# Side-chain swaps in a minibinder against a YlbF family regulator

The target was a YlbF family regulator from Brevibacteriaceae.

Target sequence: MTEIVTPDQVINELEQVRNDAARGPRELEKAERAYLVAKRQFDREYALAYKRADGPVEDRKQQSTIDADSFAQAMDDAQIILNYVKAHSRSLDSQQSNLQTQAKLVEITYKLAGVGQR

Starting binder: SIEEYIRAFKIIILAVADDEERDRIERIFRDFLEEAKRNGDDAATTRRAMRRLLIATFAGDDDDDDDRRRRR

Predicted complex (target, then binder):
């Protein structure tokens, strides 16, 4: 696998990854808020079901779980989505780190050629 | 039910969506519910499809392929 690329190619790829990475924190924050909203929605529906239920505590808990199951499924899926968005964000960070290393190598090459850009 | 699940998730997504996206999100969940009813599908299949759609919305381009410069 070759790591030889032109300086313009490295700059273009780094800019592209930076643009993707800049969007990532906003989308990560939205996924986190979605999970928190889903959790509070589930907690609310569970509590409402518990107040409606009759009988011993364990029976009321079981009925509440049944009644809030659709919200539990939505909360579980929001968590799965959040976990995926976190993994995607880490993948972009790794790409950016790799490109930053390549950019440093390009800078050293220009430094040896006597270009004083700072 | 799957209908309750879809409606629950719509509430969640609308709570975090930008105001400009509200009509689009309503349309997406309406279309998704209609497709689920039309296919008579099992709940697991519908949940996987919804997760895939929402992952694409959060992790990448919402419009899918609006910027495809990274196909190397």
């Amino acid at each position: 696998m070759t790591e030889i690329v032109t300086p313009d190619q490295v700059i273009n790829e780094l800019e592209q990854v930076r643009n993707d990475a800049a969007r990532g924190p906003r989308e990560l924050e939205k996924a986190e808020r979605a999970y928190l909203v889903a959790k509070r929605q589930f907690d609310r529906e569970y509590a409402l079901a518990y107040k409606r239920a009759d009988g011993p505590v364990e029976d009321r808990k079981q009925q509440s779980t049944i009644d809030a199951d659709s919200f539990a499924q939505a909360m579980d899926d929001a968590q799965i989505i959040l976990n995926y968005v976190k993994a995607h964000s880490r993948s972009l960070d790794s790409q950016q780190s790799n490109l930053q290393t390549q950019a440093k190598l390009v800078e050293i090459t220009y430094k040896l050629a006597g270009v004083g850009q700072r | 039910s799957i209908e309750e699940y879809i409606r629950a998730f719509k509430i969640i997504i609308l709570a975090v969506a930008d105001d400009e996206e509200r009509d689009r999100i309503e349309r997406i969940f309406r279309d998704f519910l209609e497709e689920a009813k039309r296919n008579g599908d099992d709940a697991a299949t519908t949940r996987r499809a919804m997760r895939r759609l929402l992952i694409a919305t959060f992790a990448g381009d919402d419009d899918d392929d609006d910027d495809r410069r990274r196909r190397r």

All structures and binding changes here were computed by a model, and none was observed experimentally.

## I11K, I55L and A59R

We began with the binder's Ile11, which grazed the target's Gln41, Ile55, which rested on Ile81 and Tyr84, and Ala59, which met Tyr84 and His88. Swapping all three was computed to be highly unfavorable. No reliable pose emerged, leaving the cause unclear.

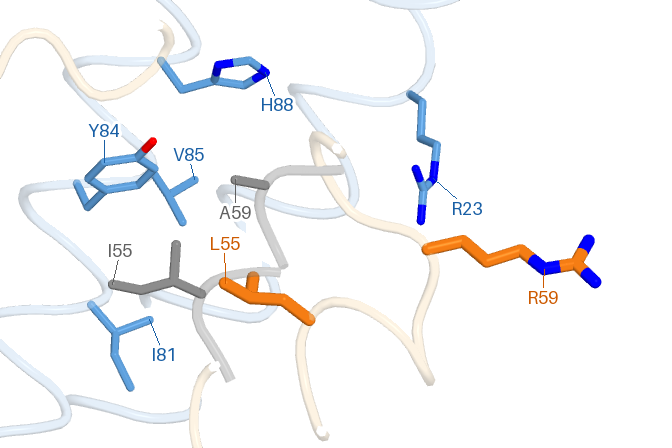
I55L and A59R overlaid on the earlier pose near Ile81, Tyr84 and His88, with old side chains gray, new ones orange and target residues blue. Dashes in these pictures mark polar contacts in a single prediction; the discussion ignores those that don't recur across predictions.

## I11S, R51W and T57N

The binder's Arg51 formed a salt bridge with the target's Asp77, while Ile11 and Thr57 only brushed Gln41 and Glu27. This variant was predicted to destabilize the complex severely. Its placement was uncertain, but tryptophan cannot pair charges with Asp77, which may have mattered.

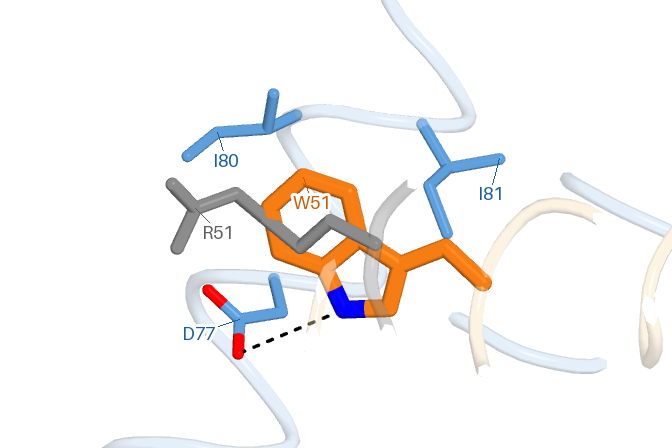
R51W beside the target's Asp77, Ile80 and Ile81.

## R51S, L54R and R70L

Alongside Arg51, the binder's Leu54 lay against the target's Ile81; Arg70 had no lasting partner. The calculation strongly disfavored these swaps and gave no dependable pose. Plausibly, losing a salt bridge and pushing charge into a hydrophobic patch both hurt.

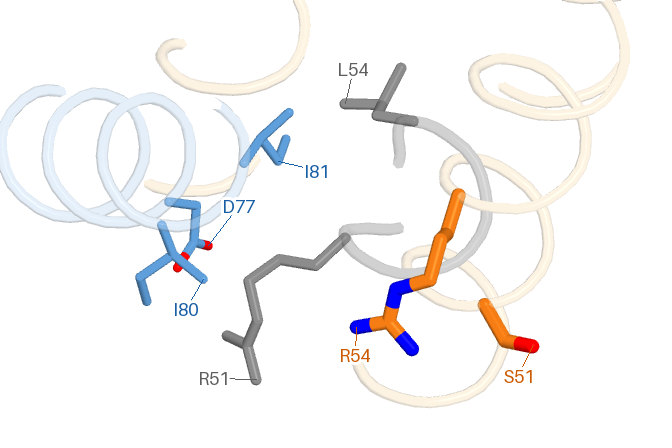
R51S and L54R overlaid on the earlier pose near the target's Asp77, Ile80 and Ile81.

## Y5D, I12R and D61K

The binder's Tyr5 hydrogen-bonded to the target's Asp77, Ile12 sat among Ala34, Val37 and Ala38, and Asp61 paired with Arg23. The combination was predicted to be very harmful. Without a trustworthy pose, we could only suspect two like-charge encounters and an arginine forced among nonpolar residues.

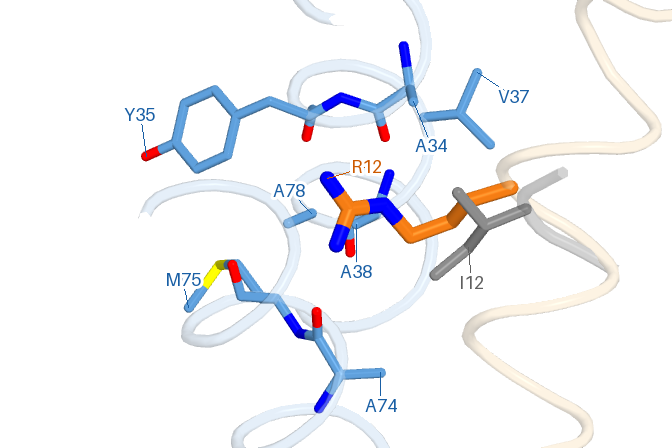
I12R overlaid on the earlier pose among the target's Ala34, Val37 and Ala38.

## Y5H, A59Y and R72N

The binder's Tyr5 also covered the target's Gln73 and Ala74, Ala59 touched Tyr84 and His88, and Arg72 had no stable contact. These swaps were predicted to diminish binding. His5 still hydrogen-bonded to Asp77 and Tyr59 bonded to His88, but the binder's Arg47 lost its salt bridge to Asp77, a possible cause.

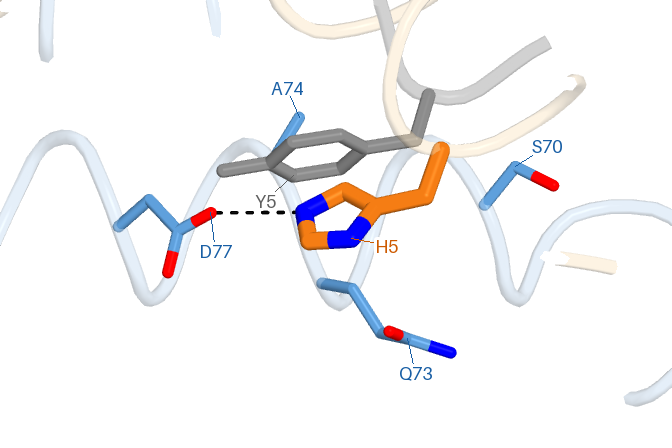
Y5H beside the target's Gln73, Ala74 and Asp77.

## E4M, R47T and R72Y

The binder's Glu4 hydrogen-bonded to the target's Ser70, Arg47 paired with Asp77, and Arg72 was free of steady contacts. Replacing them was computed to be very unfavorable. No convincing pose remained, perhaps because neither methionine nor threonine could reproduce those polar links.

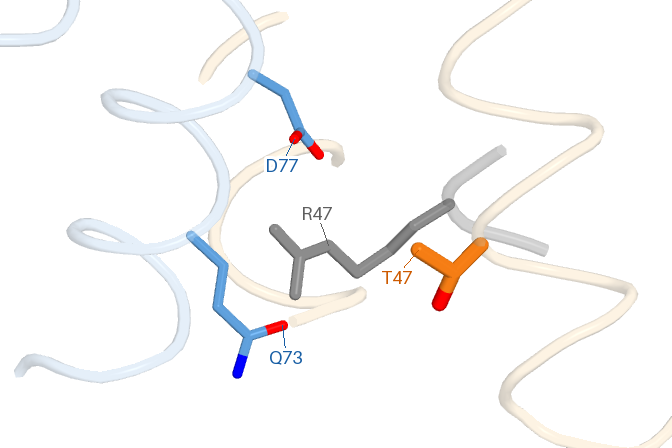
R47T overlaid on the earlier pose near the target's Gln73 and Asp77.

## F9Y, L54F and F58Y

The binder's Phe9, Leu54 and Phe58 all converged on the target's Ile81. Enlarging them was predicted to diminish binding sharply. The binder shifted, only Phe54 of the three still reached Ile81, and both hydrogen bonds to Ser70 disappeared. This patch probably had little room for extra bulk or hydroxyl groups.

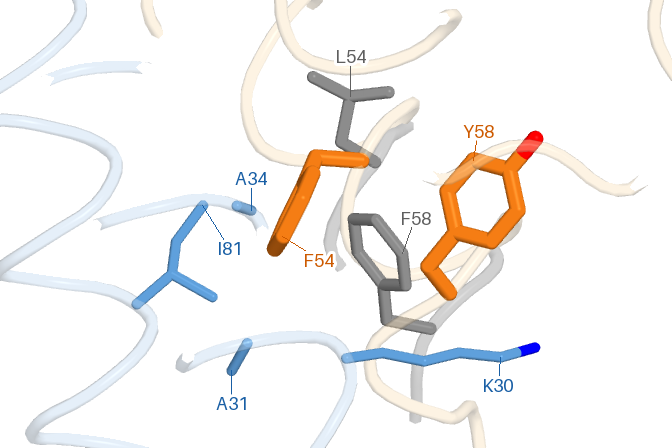
F58Y and L54F near the target's Lys30, Ala31 and Ile81, with the old binder overlaid on the new pose.

## E4Q, D18E and A59R

Still in the starting binder, Glu4 bonded to the target's Ser70, Asp18 paired with Lys30, and Ala59 met Tyr84 and His88. This variant was predicted to boost binding and became the working design.

Gln4 kept the hydrogen bond and added packing against Ser70 and Phe71. Glu18, one carbon longer than aspartate, reached both Arg26 and Lys30. Those gains may have outweighed Arg59's closeness to the target's similarly charged Arg23, though no swap was tested alone.

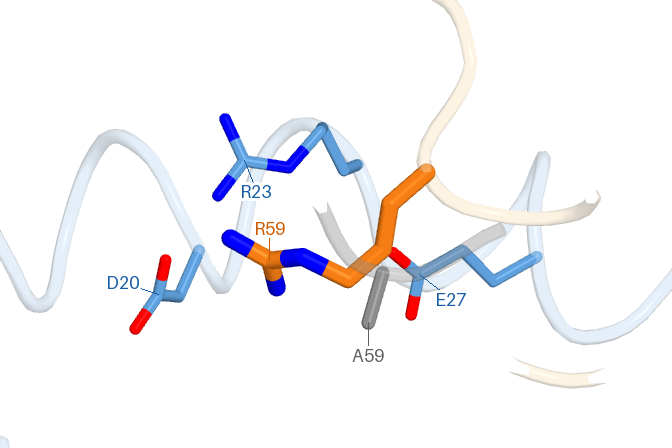
A59R near the target's Asp20, Arg23 and Glu27, with the old binder overlaid on the new pose.

## R30D, I55L and F58I

The binder's Arg30 had no regular partner, Ile55 leaned on the target's Ile81 and Tyr84, and Phe58 spanned Glu27, Lys30, Ala31, Ile81 and Val85. The calculation favored these swaps, so they joined the working design.

Asp30 stayed unengaged, and Leu55 retained both neighbors. Ile58 gave up Ile81 and Val85, while the binder's Leu54 gained the target's Ala78. The smaller residue at 58 may have let the helix settle differently.

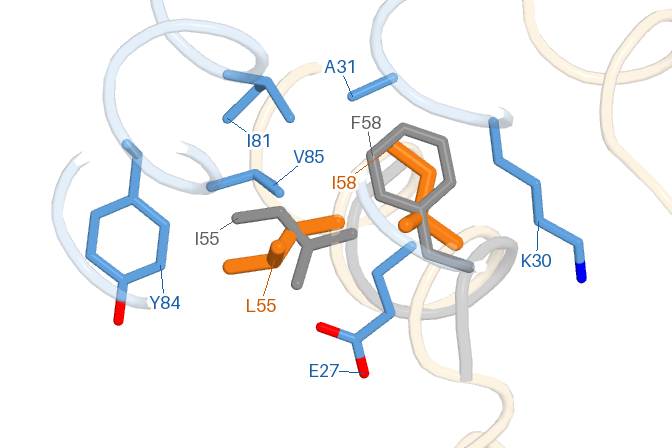
F58I and I55L against the target's Glu27, Lys30, Ala31, Ile81 and Tyr84.

## Q4E, I11R and I58L

Now the binder's Gln4 engaged the target's Ser70 and Phe71, Ile11 touched Gln41, and Ile58 contacted Glu27, Lys30 and Ala31. The swaps were predicted to be harmless but no real help, and the working design stood. Glu4 preserved its contacts, Arg11 hydrogen-bonded to Gln41, and Leu58 lost Glu27, suggesting some latitude at these positions.

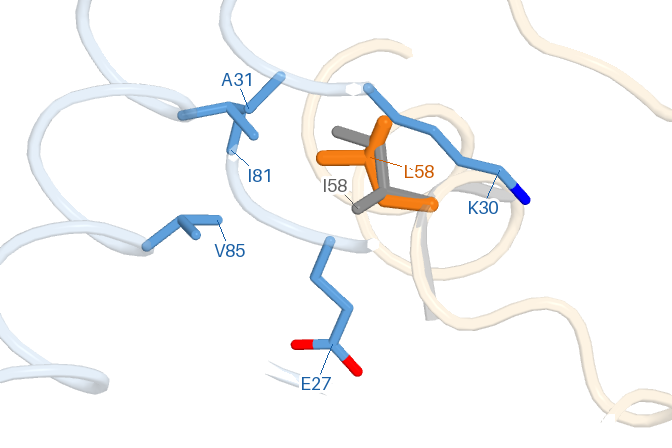
I58L near the target's Glu27, Lys30 and Ala31.

## Y5N, E18F and R47E

The binder's Tyr5 and Arg47 both held the target's Asp77, while Glu18 bridged Arg26 and Lys30. This set was predicted to destabilize the complex greatly. The pose moved, Asn5 bonded to Ser70's backbone instead, Phe18 merely skimmed Lys30, and Glu47 faced Asp77. Lost charge pairing and new repulsion were the likely causes.

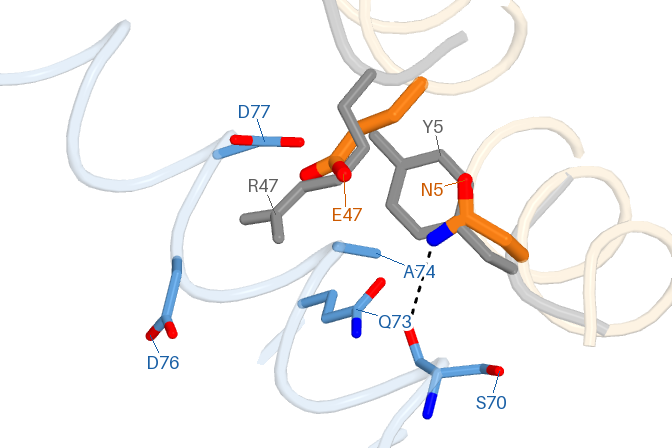
Y5N and R47E near the target's Ser70, Gln73 and Asp77.

## I11Q, R47K and I58Q

The binder's Ile11 touched the target's Gln41, Arg47 paired with Asp77, and Ile58 nestled by Ala31. The calculation heavily disfavored the variant, and no credible pose resulted. Lysine kept the charge but may have lacked arginine's reach and bonding geometry; a polar residue at 58 could equally have been responsible.

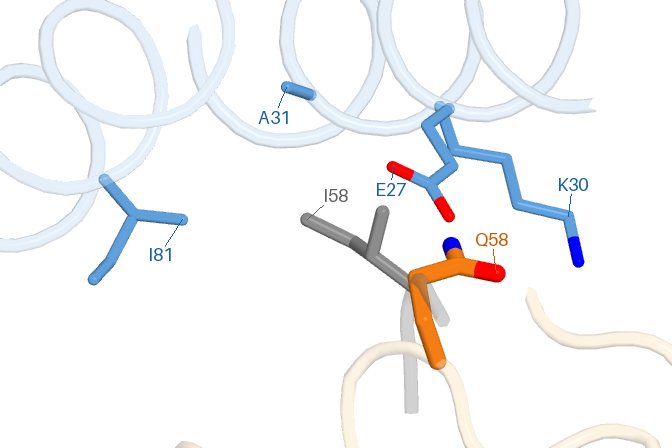
I58Q overlaid on the earlier pose near the target's Glu27, Lys30 and Ala31.

## S1H, R47L and L54V

The binder's Ser1 made a backbone hydrogen bond with the target's Ser70, Arg47 held Asp77, and Leu54 touched Ala34, Ala78 and Ile81. These swaps were predicted to be severely harmful. His1 preserved the bond, but Leu47 disengaged and Val54 reached only Ile81. Binder residues 51 and 55 also lost packing, suggesting that this helix had loosened its grip.

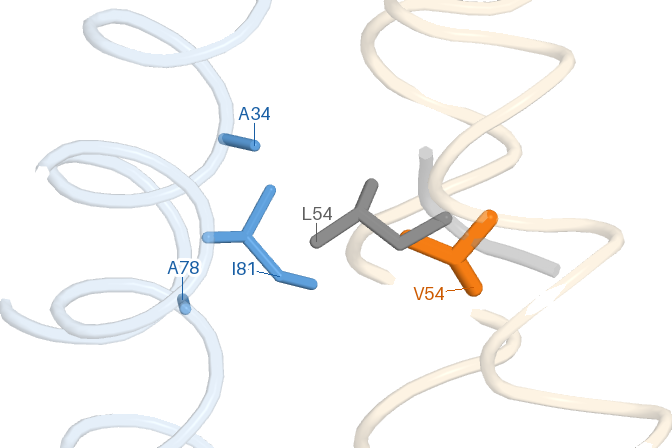
L54V facing the target's Ala34, Ala78 and Ile81.

## Y5Q, I12V and E18R

The binder's Tyr5 bonded to the target's Asp77, Ile12 fitted among Ala34, Ala38 and Ala74, and Glu18 paired with Arg26 and Lys30. Changing them was computed to be unfavorable. Gln5 bonded to Gln73 instead, the shorter Val12 missed Ala74, and Arg18 found no steady partner, as might be expected beside two positive charges.

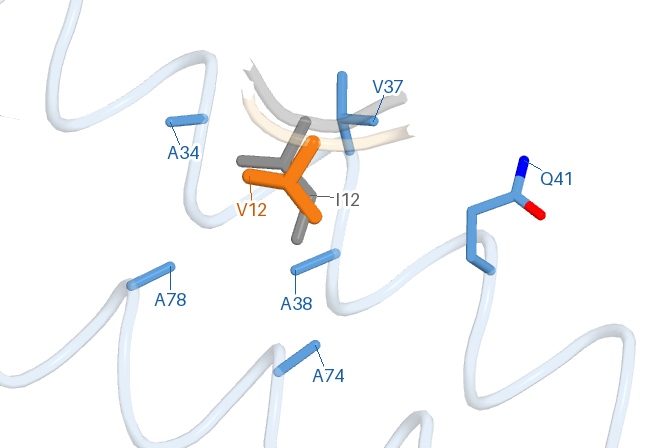
I12V among the target's Ala34, Ala38 and Ala74.

## Y5R, I11L and R51Y

The binder's Tyr5 and Arg51 shared the target's Asp77, and Ile11 lay on Gln41. Here the swaps were predicted to diminish binding greatly. Leu11 kept its contact, and Arg5 formed a salt bridge with Asp77 as Tyr51 surrendered one. Arg5 missed Ala74, however, so relocating the charge apparently could not replace the original fit.

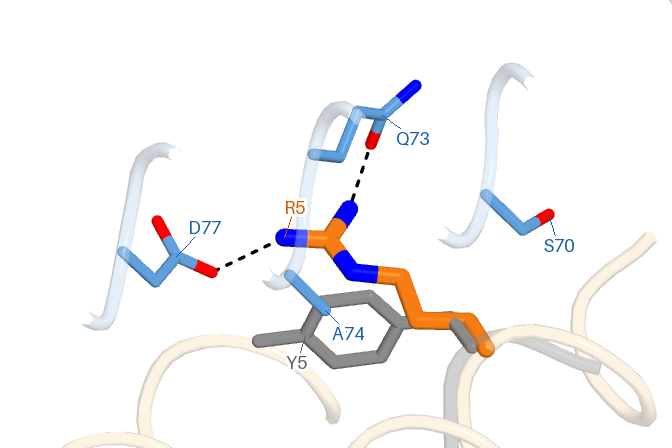
Y5R beside the target's Gln73, Ala74 and Asp77.

## S1V, Y5I and I58V

The binder's Ser1 bonded to the target's Ser70, Tyr5 covered Gln73, Ala74 and Asp77, and Ile58 met Glu27, Lys30 and Ala31. The variant was disfavored by the calculation. Val58 retained all three neighbors, but Val1 and Ile5 made only glancing contact, and the binder's Gln4 lost its bond to Ser70. The penalty probably arose at this N-terminal end.

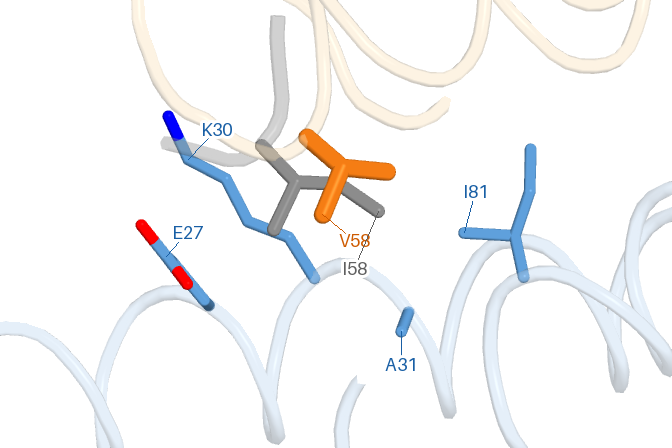
I58V beside the target's Glu27, Lys30 and Ala31.

## What the target wants from a binder

The best design carried E4Q, D18E, R30D, I55L, F58I and A59R. It had a confidently modelled interface and was predicted to bind far better than the start.

Final binder: SIEQYIRAFKIIILAVAEDEERDRIERIFDDFLEEAKRNGDDAATTRRAMRRLLLATIRGDDDDDDDRRRRR

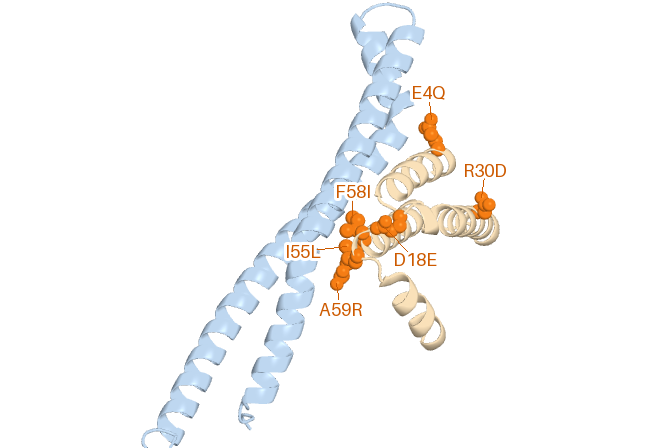
The final complex, with the target pale blue, the binder pale orange and the changed side chains as orange spheres.

The predictions favored a snug hydrophobic center: binder residues Phe9, Ile12, Leu54 and Leu55 against the target's Ala34, Ala38, Ala74, Ala78, Ile81 and Tyr84, with isoleucine or leucine at 58 beside Ala31.

Around that center, they favored matched polar partners. The binder's Tyr5, Arg47 and Arg51 surrounded the target's Asp77, and every variant replacing one of them fared worse. Glutamate at binder position 18 suited Arg26 and Lys30, and glutamine or glutamate at 4 suited Ser70.

The calculations argued against adding charge or bulk to the center, shortening Ile12 or Leu54, and placing acids beside the target's Asp77. Because the swaps always came in threes, each of these preferences remained an inference.